Mutating an antibody Fv against an Arsenophonus secretion chaperone

The binder covers a mostly helical surface near the target's C-terminus, where hydrophobic side chains lie among glutamates and amides, along with a connecting loop and the chain's tail. The target is an Arsenophonus protein annotated as a bacterial type II secretion system chaperone (Type_III_yscG).

Target sequence: MMAMQIEKLLIELAIIAVEKAYLTEANDIYCWLKQLDKKYLESALLIKILIFLRQEQYQTILELAQHHQQLNLMPFFILSAHQLGLAKQESDFFTKLTINKNEHADLINLTTSLIEITQNN

Starting Fv: VH: EVQLQQSGAELVKPGASVKISCKASGYTSTKYLMNWVKQSRGKSLEWIGYIYAGSGDTNYNQRFKGKATLTVDKSSSTAYIQLNSLTSEDSAVYYCARTLSPPLPQMRYWGQGTSVTVSS VL: DIVMTQTTSSLSASLGDRVTISCRASQDINNHLNWYQQKPDGTVKLLLYYTSILRSGVPSRFSGSGSGTDYSLTISNLEPEDIATYYCQQFYSSPLTFGGGTKLEIK

Backbone model:
């Protein structure tokens, strides 16, 4: 029998916890995933970013960008720079996606959608 | 649903000035670019310039410097274009068109257009 | 200024056809190209951005391709609502410039 993927279930639970404002619980899962294996680092960072987004802590998200430049995180760094009015940082992060726009079309589209949602609400 | 509502058609004499408004509804941010685009009858679209709503900073097509002045009133969410020293060459439909942010330069939302007719 | 050329100014096609609209830039624009649709009533809408990225809500029968100086918009399975003029627009450098437009009519 294939081993149950407890780590995948914990990631899904953390996302639900953020949605329902159970931020302490989401943070506990972040801490646990961070310690497990380097392959979960990006997922753990995403959970932490979602917590900060829920709390509108955009500057805190940008501080993560100083040490974490994974392309999958760029939409959230771009959004955070946008919300803080940091136009140069916003453009610099966006350039990392557009250099290979065919490979990163989904991330460009996600970025556009995130900014549109925040402007239309 | 972002909506851009432009002021009504203008019939003006050569040498006059006209000011067209573009009022935005359905959003609260000032972190966007408002573009203005000219379309003469049966012709293509010409970019006039944009204004960044947050700072009032402008970027003009060199062809329209001195002809067009872009402004924004943040309190009313209204952008304006003023066209000076009108000639028959200025007869056109003028559109406002909003970009989401400086690095996303696609004109995502468009006003309905304002017809300007300069009488000969 | 970067000149955008749409050689075909008018195109006639039947419902259900596949149509390709060409756009050529006077210099390499590195995929910095958008496509707009202008309906007969004057309404303008963004269809695609960065050459090939479909705006949310635009039907998947619209697609874009190209690189360097040569770009195209493809519309498959033409519908009556596709009667419009289509403009390409570069955003590689200021001033932003549009192609001359290609008017699509359905028989």
């Amino acid at each position: 029998m294939m081993a149950m993927q407890i780590e995948k279930l914990l990631i899904e639970l953390a996302i639900i916890a953020v949605e329902k404002a159970y931020l302490t619980e989401a943070n506990d899962i972040y801490c646990w995933l961070k310690q497990l294996d380097k392959k979960y680092l990006e997922s753990a960072l995403l959970i932490k970013i979602l917590i900060f987004l829920r709390q509108e802590q955009y500057q805190t998200i940008l501080e993560l960008a100083q040490h974490h430049q994974q392309l999958n995180l760029m939409p959230f760094f771009i959004l955070s720079a946008h919300q803080l009015g940091l136009a140069k940082q916003e453009s610099d992060f966006f350039t990392k996606l557009t250099i290979n726009k065919n490979e990163h079309a989904d991330l460009i589209n996600l970025t556009t959608s995130l900014i549109e949602i925040t402007q239309n609400n | 649903e972002v909506q851009l509502q432009q002021s009504g058609a203008e019939l003006v004499k050569p040498g006059a000035s006209v000011k067209i408004s573009c009022k935005a509804s359905g959003y609260t941010s000032t972190k966007y670019l408002m573009n203005w685009v000219k379309q003469s009858r049966g012709k293509s679209l010409e970019w006039i310039g944009y204004i960044y709503a947050g700072s009032g900073d402008t970027n003009y097509n060199q062809r329209f410097k001195g002809k067009a002045t872009l402004t924004v009133d943040k309190s009313s969410s209204t952008a304006y274009i003023q066209l000076n020293s009108l000639t028959s060459e200025d007869s056109a439909v003028y559109y406002c068109a909003r970009t989401l942010s400086p690095p996303l330069p696609q004109m995502r939302y468009w006003g309905q257009g304002t017809s300007v007719t300069v009488s000969s | 200024d970067i000149v955008m050329t749409q050689t075909t100014s008018s195109l006639s096609a039947s419902l259900g056809d596949r149509v390709t609209i060409s756009c050529r830039a006077s210099q390499d624009i590195n995929n910095h190209l958008n496509w707009y649709q202008q309906k007969p009533d004057g309404t303008v809408k963004l269809l695609l951005y960065y050459t090939s990225i479909l705006r949310s809500g635009v039907p998947s029968r619209f697609s874009g391709s190209g690189s360097g100086t040569d770009y195209s918009l493809t519309i498959s399975n033409l519908e009556p609502e596709d009667i419009a003029t289509y403009y390409c627009q570069q955003f590689y450098s200021s001033p932003l410039t549009f192609g001359g437009g290609t008017k699509l009519e359905i028989k």

All structures and outcomes here are computed, with no experimental check. Numbering runs sequentially along each chain. Binder residues are labelled heavy or light, and the rest belong to the target.

Trial 1 makes heavy Y27R in CDR-H1, where the tyrosine grazes Gln119 and Asn120. Predicted affinity is about unchanged, so the starting design remains the current lead. The arginine finds no stable partner, and hydrogen bonds elsewhere to Gln119 and Lys101 drop out.

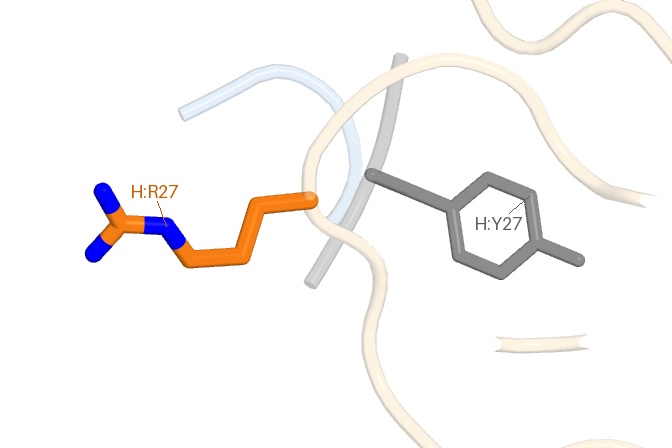
Heavy Y27R, with the old side chain gray and the new one orange; target residues, blue when drawn, are too distant here. In every panel, a dashed line is a polar contact in that particular model; some don't hold up in repeat predictions, and the text doesn't count them.

Trial 2, heavy L33G, removes a CDR-H1 side chain with no lasting target contact. It is predicted to be harmless, but is not kept. Glycine makes no contact either, and shifts elsewhere, including heavy Leu104 reaching Thr112, bring no net benefit.

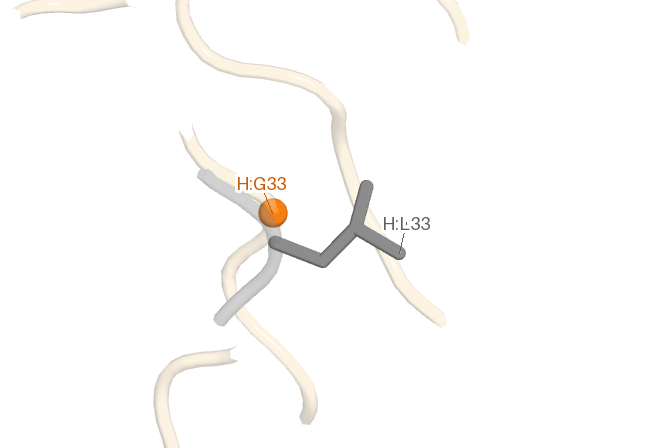
Heavy L33G, with no target residue close enough to draw.

In trial 3, heavy S101G replaces a CDR-H3 serine that hydrogen-bonds to Glu90. Computed binding goes down. The complex cannot be modelled reliably, so the cause is uncertain, but losing the hydroxyl and loosening the loop could both contribute.

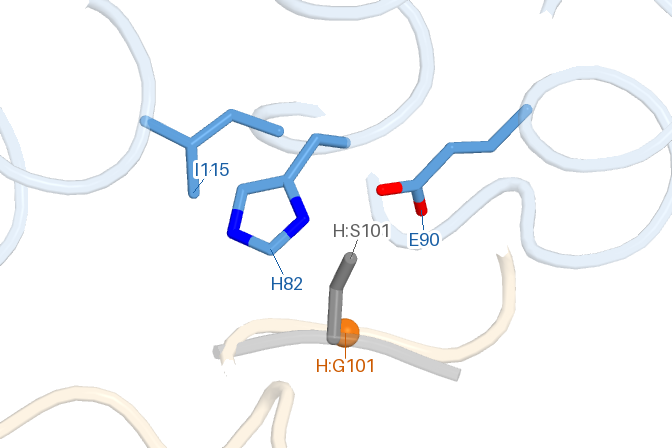
Heavy S101G beside target His82, Glu90 and Ile115.

Trial 4 is light T51A in CDR-L2, where the threonine brushes Lys101. The result is computed to be neutral, and the current lead stays. Alanine loses that touch while neighboring light Ser52 gains a hydrogen bond to Asn102, so the threonine seems dispensable.

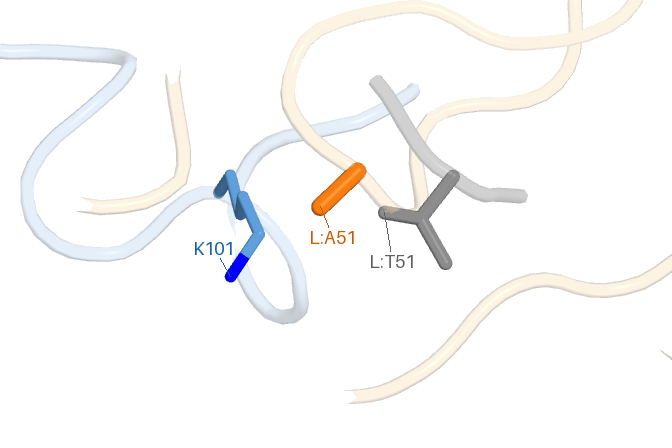
Light T51A beside target Lys101.

Trial 5 makes heavy G54L at a CDR-H2 position with no regular target contact. Predicted affinity rises, and this becomes the current lead. Leucine just reaches Gly85, while hydrogen bonds elsewhere to Gln119 and Lys101 disappear. It may cover the exposed backbone at the glycine, though so light a contact hardly explains the gain.

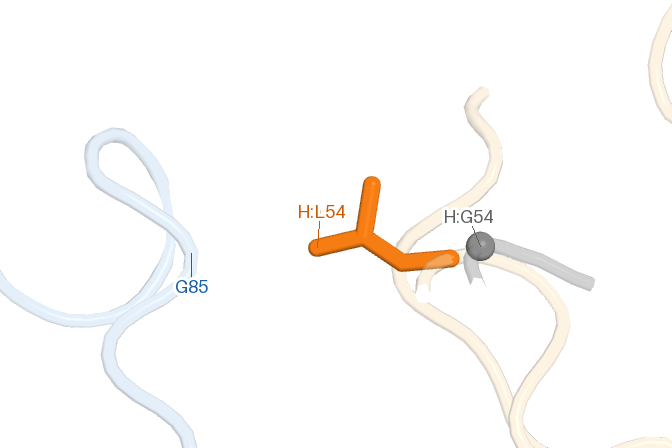
Heavy G54L beside target Gly85.

Trial 6, heavy Y109Q, changes a CDR-H3 tyrosine that hydrogen-bonds to Glu116. Computed binding holds level, and the mutation is left behind. Glutamine only skims Glu116, suggesting that this bond is not essential.

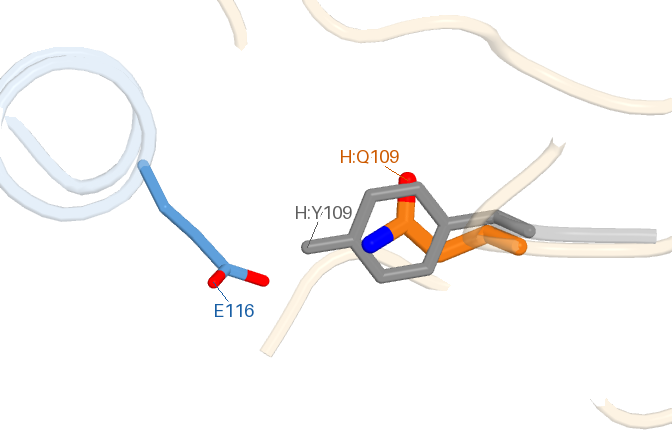
Heavy Y109Q beside target Glu116.

Trial 7 combines heavy R98W/Y109H, replacing CDR-H3 residues that hydrogen-bond to Gln119 and Glu116, respectively. The pair is computed to be unfavorable. Neither new residue holds a target contact, and the backbone of heavy Leu100 also lets go of Gln119. Since glutamine is tolerated at heavy 109, losing the arginine is the likelier cause, but neither mutation is tested alone.

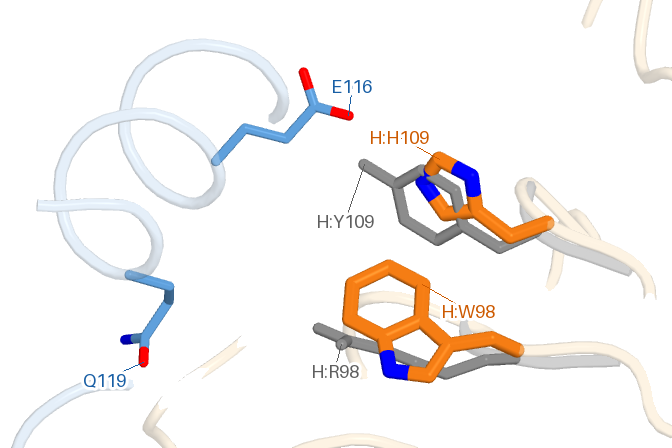
Heavy R98W/Y109H beside target Glu116 and Gln119.

Trial 8 is heavy Y27R/R108M. The tyrosine lightly touches Gln119 and Asn121, while the CDR-H3 arginine lies against Glu116 in a salt bridge. The result is a predicted gain, and both mutations enter the current lead. Heavy Arg27 now rests along Gln119, Asn120 and Asn121, whereas heavy Met108 only grazes Glu116. An exposed salt bridge may barely repay the cost of shedding water, but this trial cannot divide the credit.

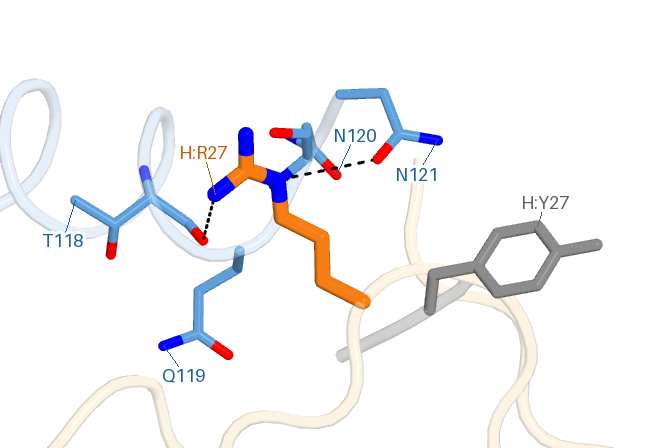
Heavy Y27R beside target Thr118, Gln119, Asn120 and Asn121.

Trial 9, heavy T99S, trims a methyl group from a CDR-H3 residue with no persistent target contact. It is predicted to be helpful and is carried forward. Serine makes no contact itself, but heavy Leu100 meets Ile115, heavy Met108 settles against Glu116, and light Arg55 forms a salt bridge with that glutamate. Heavy Leu100 loses its bond to Gln119, and heavy Ser101 leaves Ile115. The effect probably comes through how the loop sits.

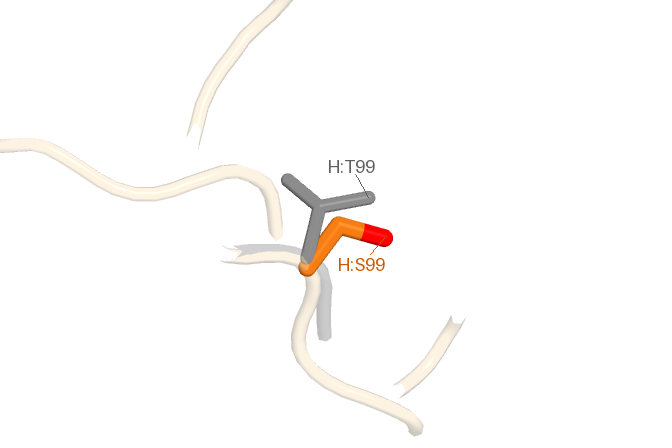
Heavy T99S, with no target residue within drawing distance.

Trial 10 makes heavy P105K at another CDR-H3 position without a stable target partner. Computed binding goes up, and the lysine joins the current lead. It too stays off the target, but heavy Pro102 reaches Ala87, heavy Leu104 reaches Ile115, and heavy Leu100 regains its backbone bond to Gln119. The light Arg55 salt bridge and a bond from light Tyr49 to Thr112 are lost. Removing proline's backbone restraint may let its neighbors fit better.

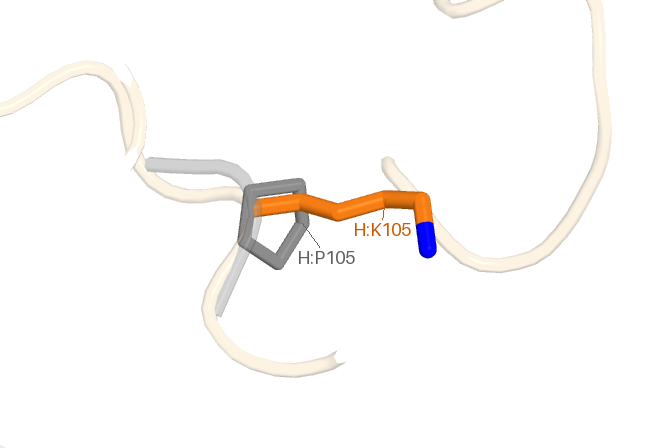
Heavy P105K, with no target residue near enough to show.

Trial 11, heavy S101R, returns to the serine bonded to Glu90. Predicted affinity falls sharply, and no reliable binding arrangement emerges. Arginine could in principle pair with glutamate, but may be too bulky here. Together with the glycine result, this suggests a need for a small hydrogen-bonding side chain.

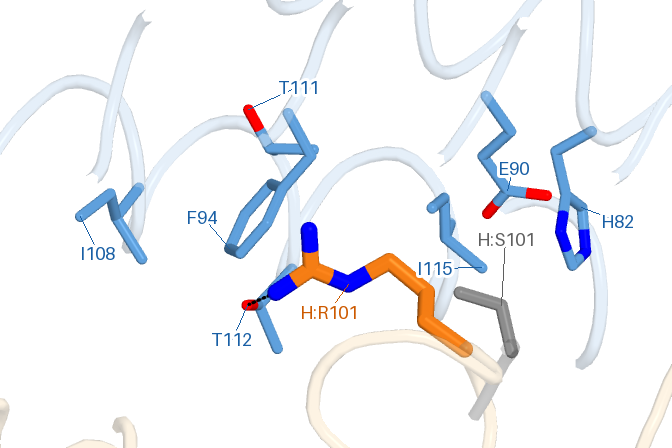
Heavy S101R among target residues including His82, Glu90, Phe94 and Ile115.

Trial 12 pairs heavy P103R/light Y50P. The CDR-H3 proline sits against Glu90, Ser91 and Phe94, while the CDR-L2 tyrosine covers Phe94, Thr98 and Ile108 and bonds through its backbone to Asn102. The combination is predicted to be harmful. The arginine contacts Ser91, Phe94 and Thr95, the new proline meets only Ile99, and heavy Ser101 loses its bond to Glu90. Poorer packing around Phe94 is a plausible cause, with either mutation potentially responsible.

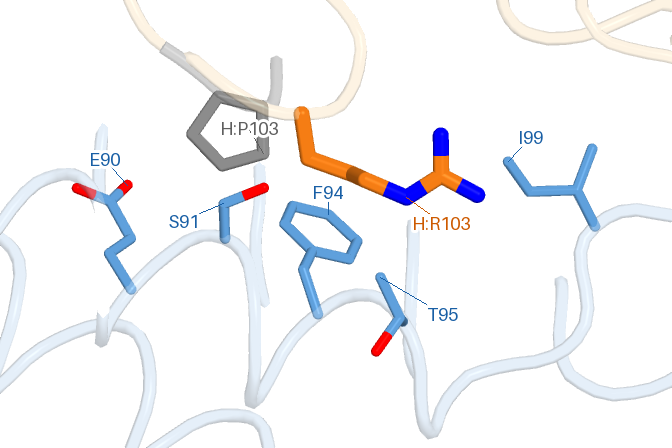
Heavy P103R beside target Glu90, Ser91, Phe94, Thr95 and Ile99.

Trial 13, heavy R27Y, restores tyrosine where the arginine shares a backbone-to-backbone hydrogen bond with Asn121. Predicted affinity hardly moves, so the current lead keeps arginine. The tyrosine leans on Asn121 instead. With trial 1, this points toward heavy R108M as the useful part of trial 8, although the backgrounds differ.

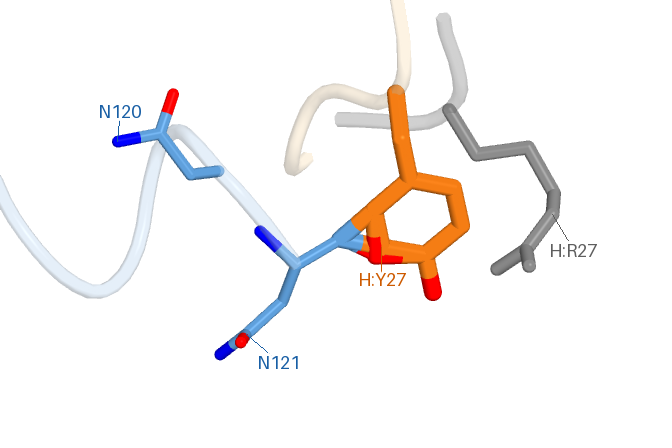
Heavy R27Y beside target Asn120 and Asn121.

In trial 14, heavy P102I replaces the CDR-H3 proline resting on Ala87. A large predicted loss follows. Isoleucine contacts Glu90 and bonds to it through the backbone, while heavy Tyr52 leaves Ala87, heavy Lys31 leaves Gly85, and heavy Leu100 loses its bond to Gln119. This proline probably maintains a loop shape that the surrounding contacts depend on.

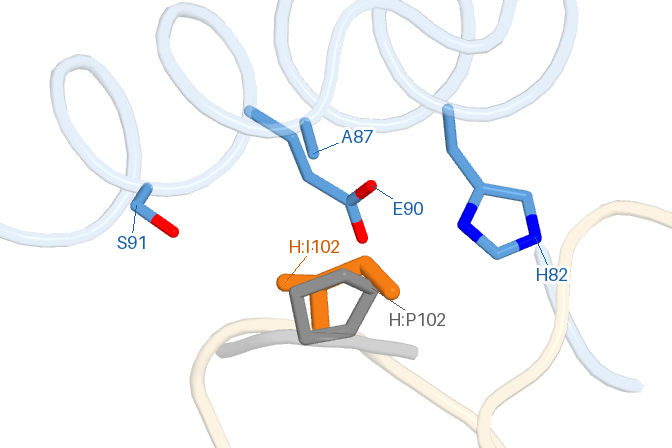
Heavy P102I beside target His82, Ala87, Glu90 and Ser91.

Trial 15 is light Y49F, at a framework tyrosine that hydrogen-bonds to Asn109 and lies against Thr112. It is predicted to be harmless and is not adopted. Phenylalanine retains only the Thr112 contact, so the hydroxyl appears to add little.

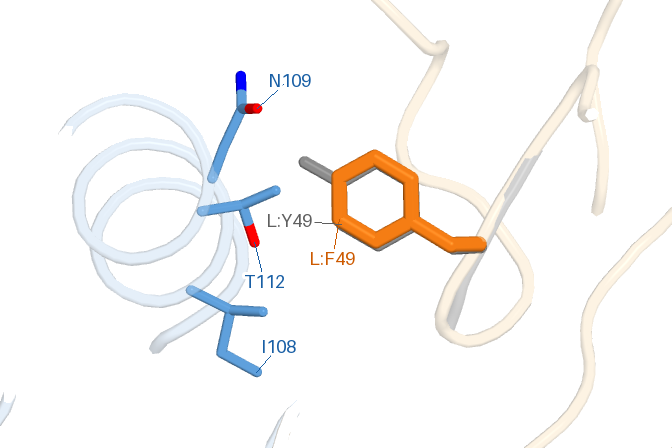
Light Y49F beside target Ile108, Asn109 and Thr112.

Trial 16, heavy R27S, shortens the residue whose backbone pairs with that of Asn121. Computed binding stays about the same, and the current lead stands. Serine bonds to the backbone of Gln119 while heavy Gly26 takes over the Asn121 bond, suggesting that the target's tail accepts several arrangements.

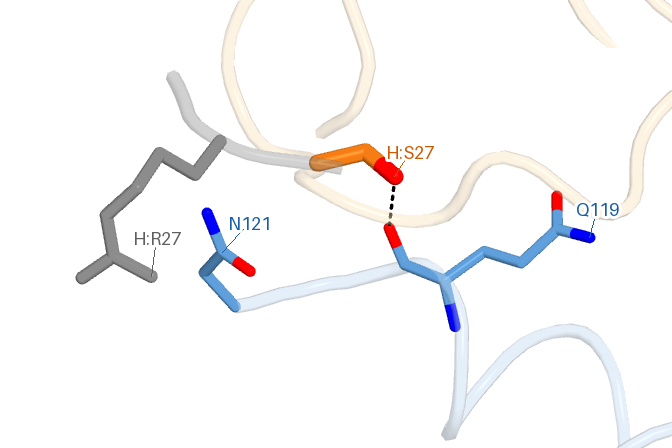
Heavy R27S beside target Gln119 and Asn121.

The best design overall carries heavy Y27R/G54L/T99S/P105K/R108M with an unchanged light chain. It shows a large predicted gain over the start, and its interface is modelled with confidence.

Final Fv: VH: EVQLQQSGAELVKPGASVKISCKASGRTSTKYLMNWVKQSRGKSLEWIGYIYALSGDTNYNQRFKGKATLTVDKSSSTAYIQLNSLTSEDSAVYYCARSLSPPLKQMMYWGQGTSVTVSS VL: DIVMTQTTSSLSASLGDRVTISCRASQDINNHLNWYQQKPDGTVKLLLYYTSILRSGVPSRFSGSGSGTDYSLTISNLEPEDIATYYCQQFYSSPLTFGGGTKLEIK

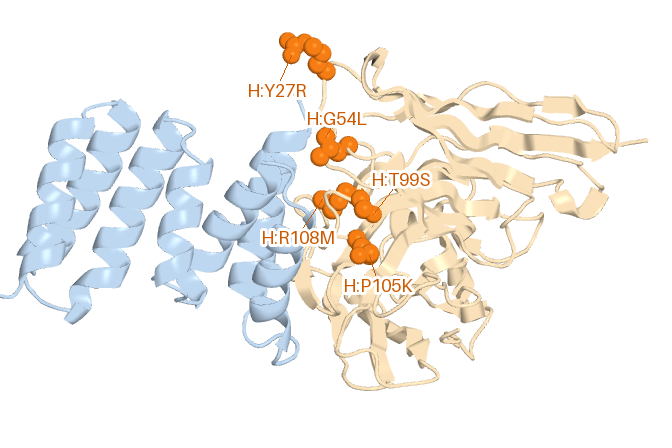
The final complex, with the target pale blue, the binder pale orange and the side chains that differ from the start as orange spheres.

Against this target, the predictions favor a CDR-H3 with a small hydrogen-bonding residue, heavy Ser101, at Glu90, followed by compact, rigid heavy Pro102 and Pro103 against Ala87, Ser91 and Phe94. Heavy Leu104, light Tyr50 and light Ile53 supply nonpolar cover across Phe94, Ile108 and Ile115, while heavy Arg98 and the heavy Leu100 backbone hold Gln119, though none of these is mutated alone.

Around that core, the models prefer leucine at heavy 54, serine at heavy 99, lysine over proline at heavy 105, and probably methionine at heavy 108. Heavy 27 is permissive, and the side-chain hydrogen bonds of heavy Tyr109 and light Tyr49 each look optional. The predictions argue against stripping or greatly enlarging heavy Ser101, replacing heavy Pro102 with a branched side chain, or giving up together either the two rings at heavy 103 and light 50 or the polar contacts at heavy 98 and 109.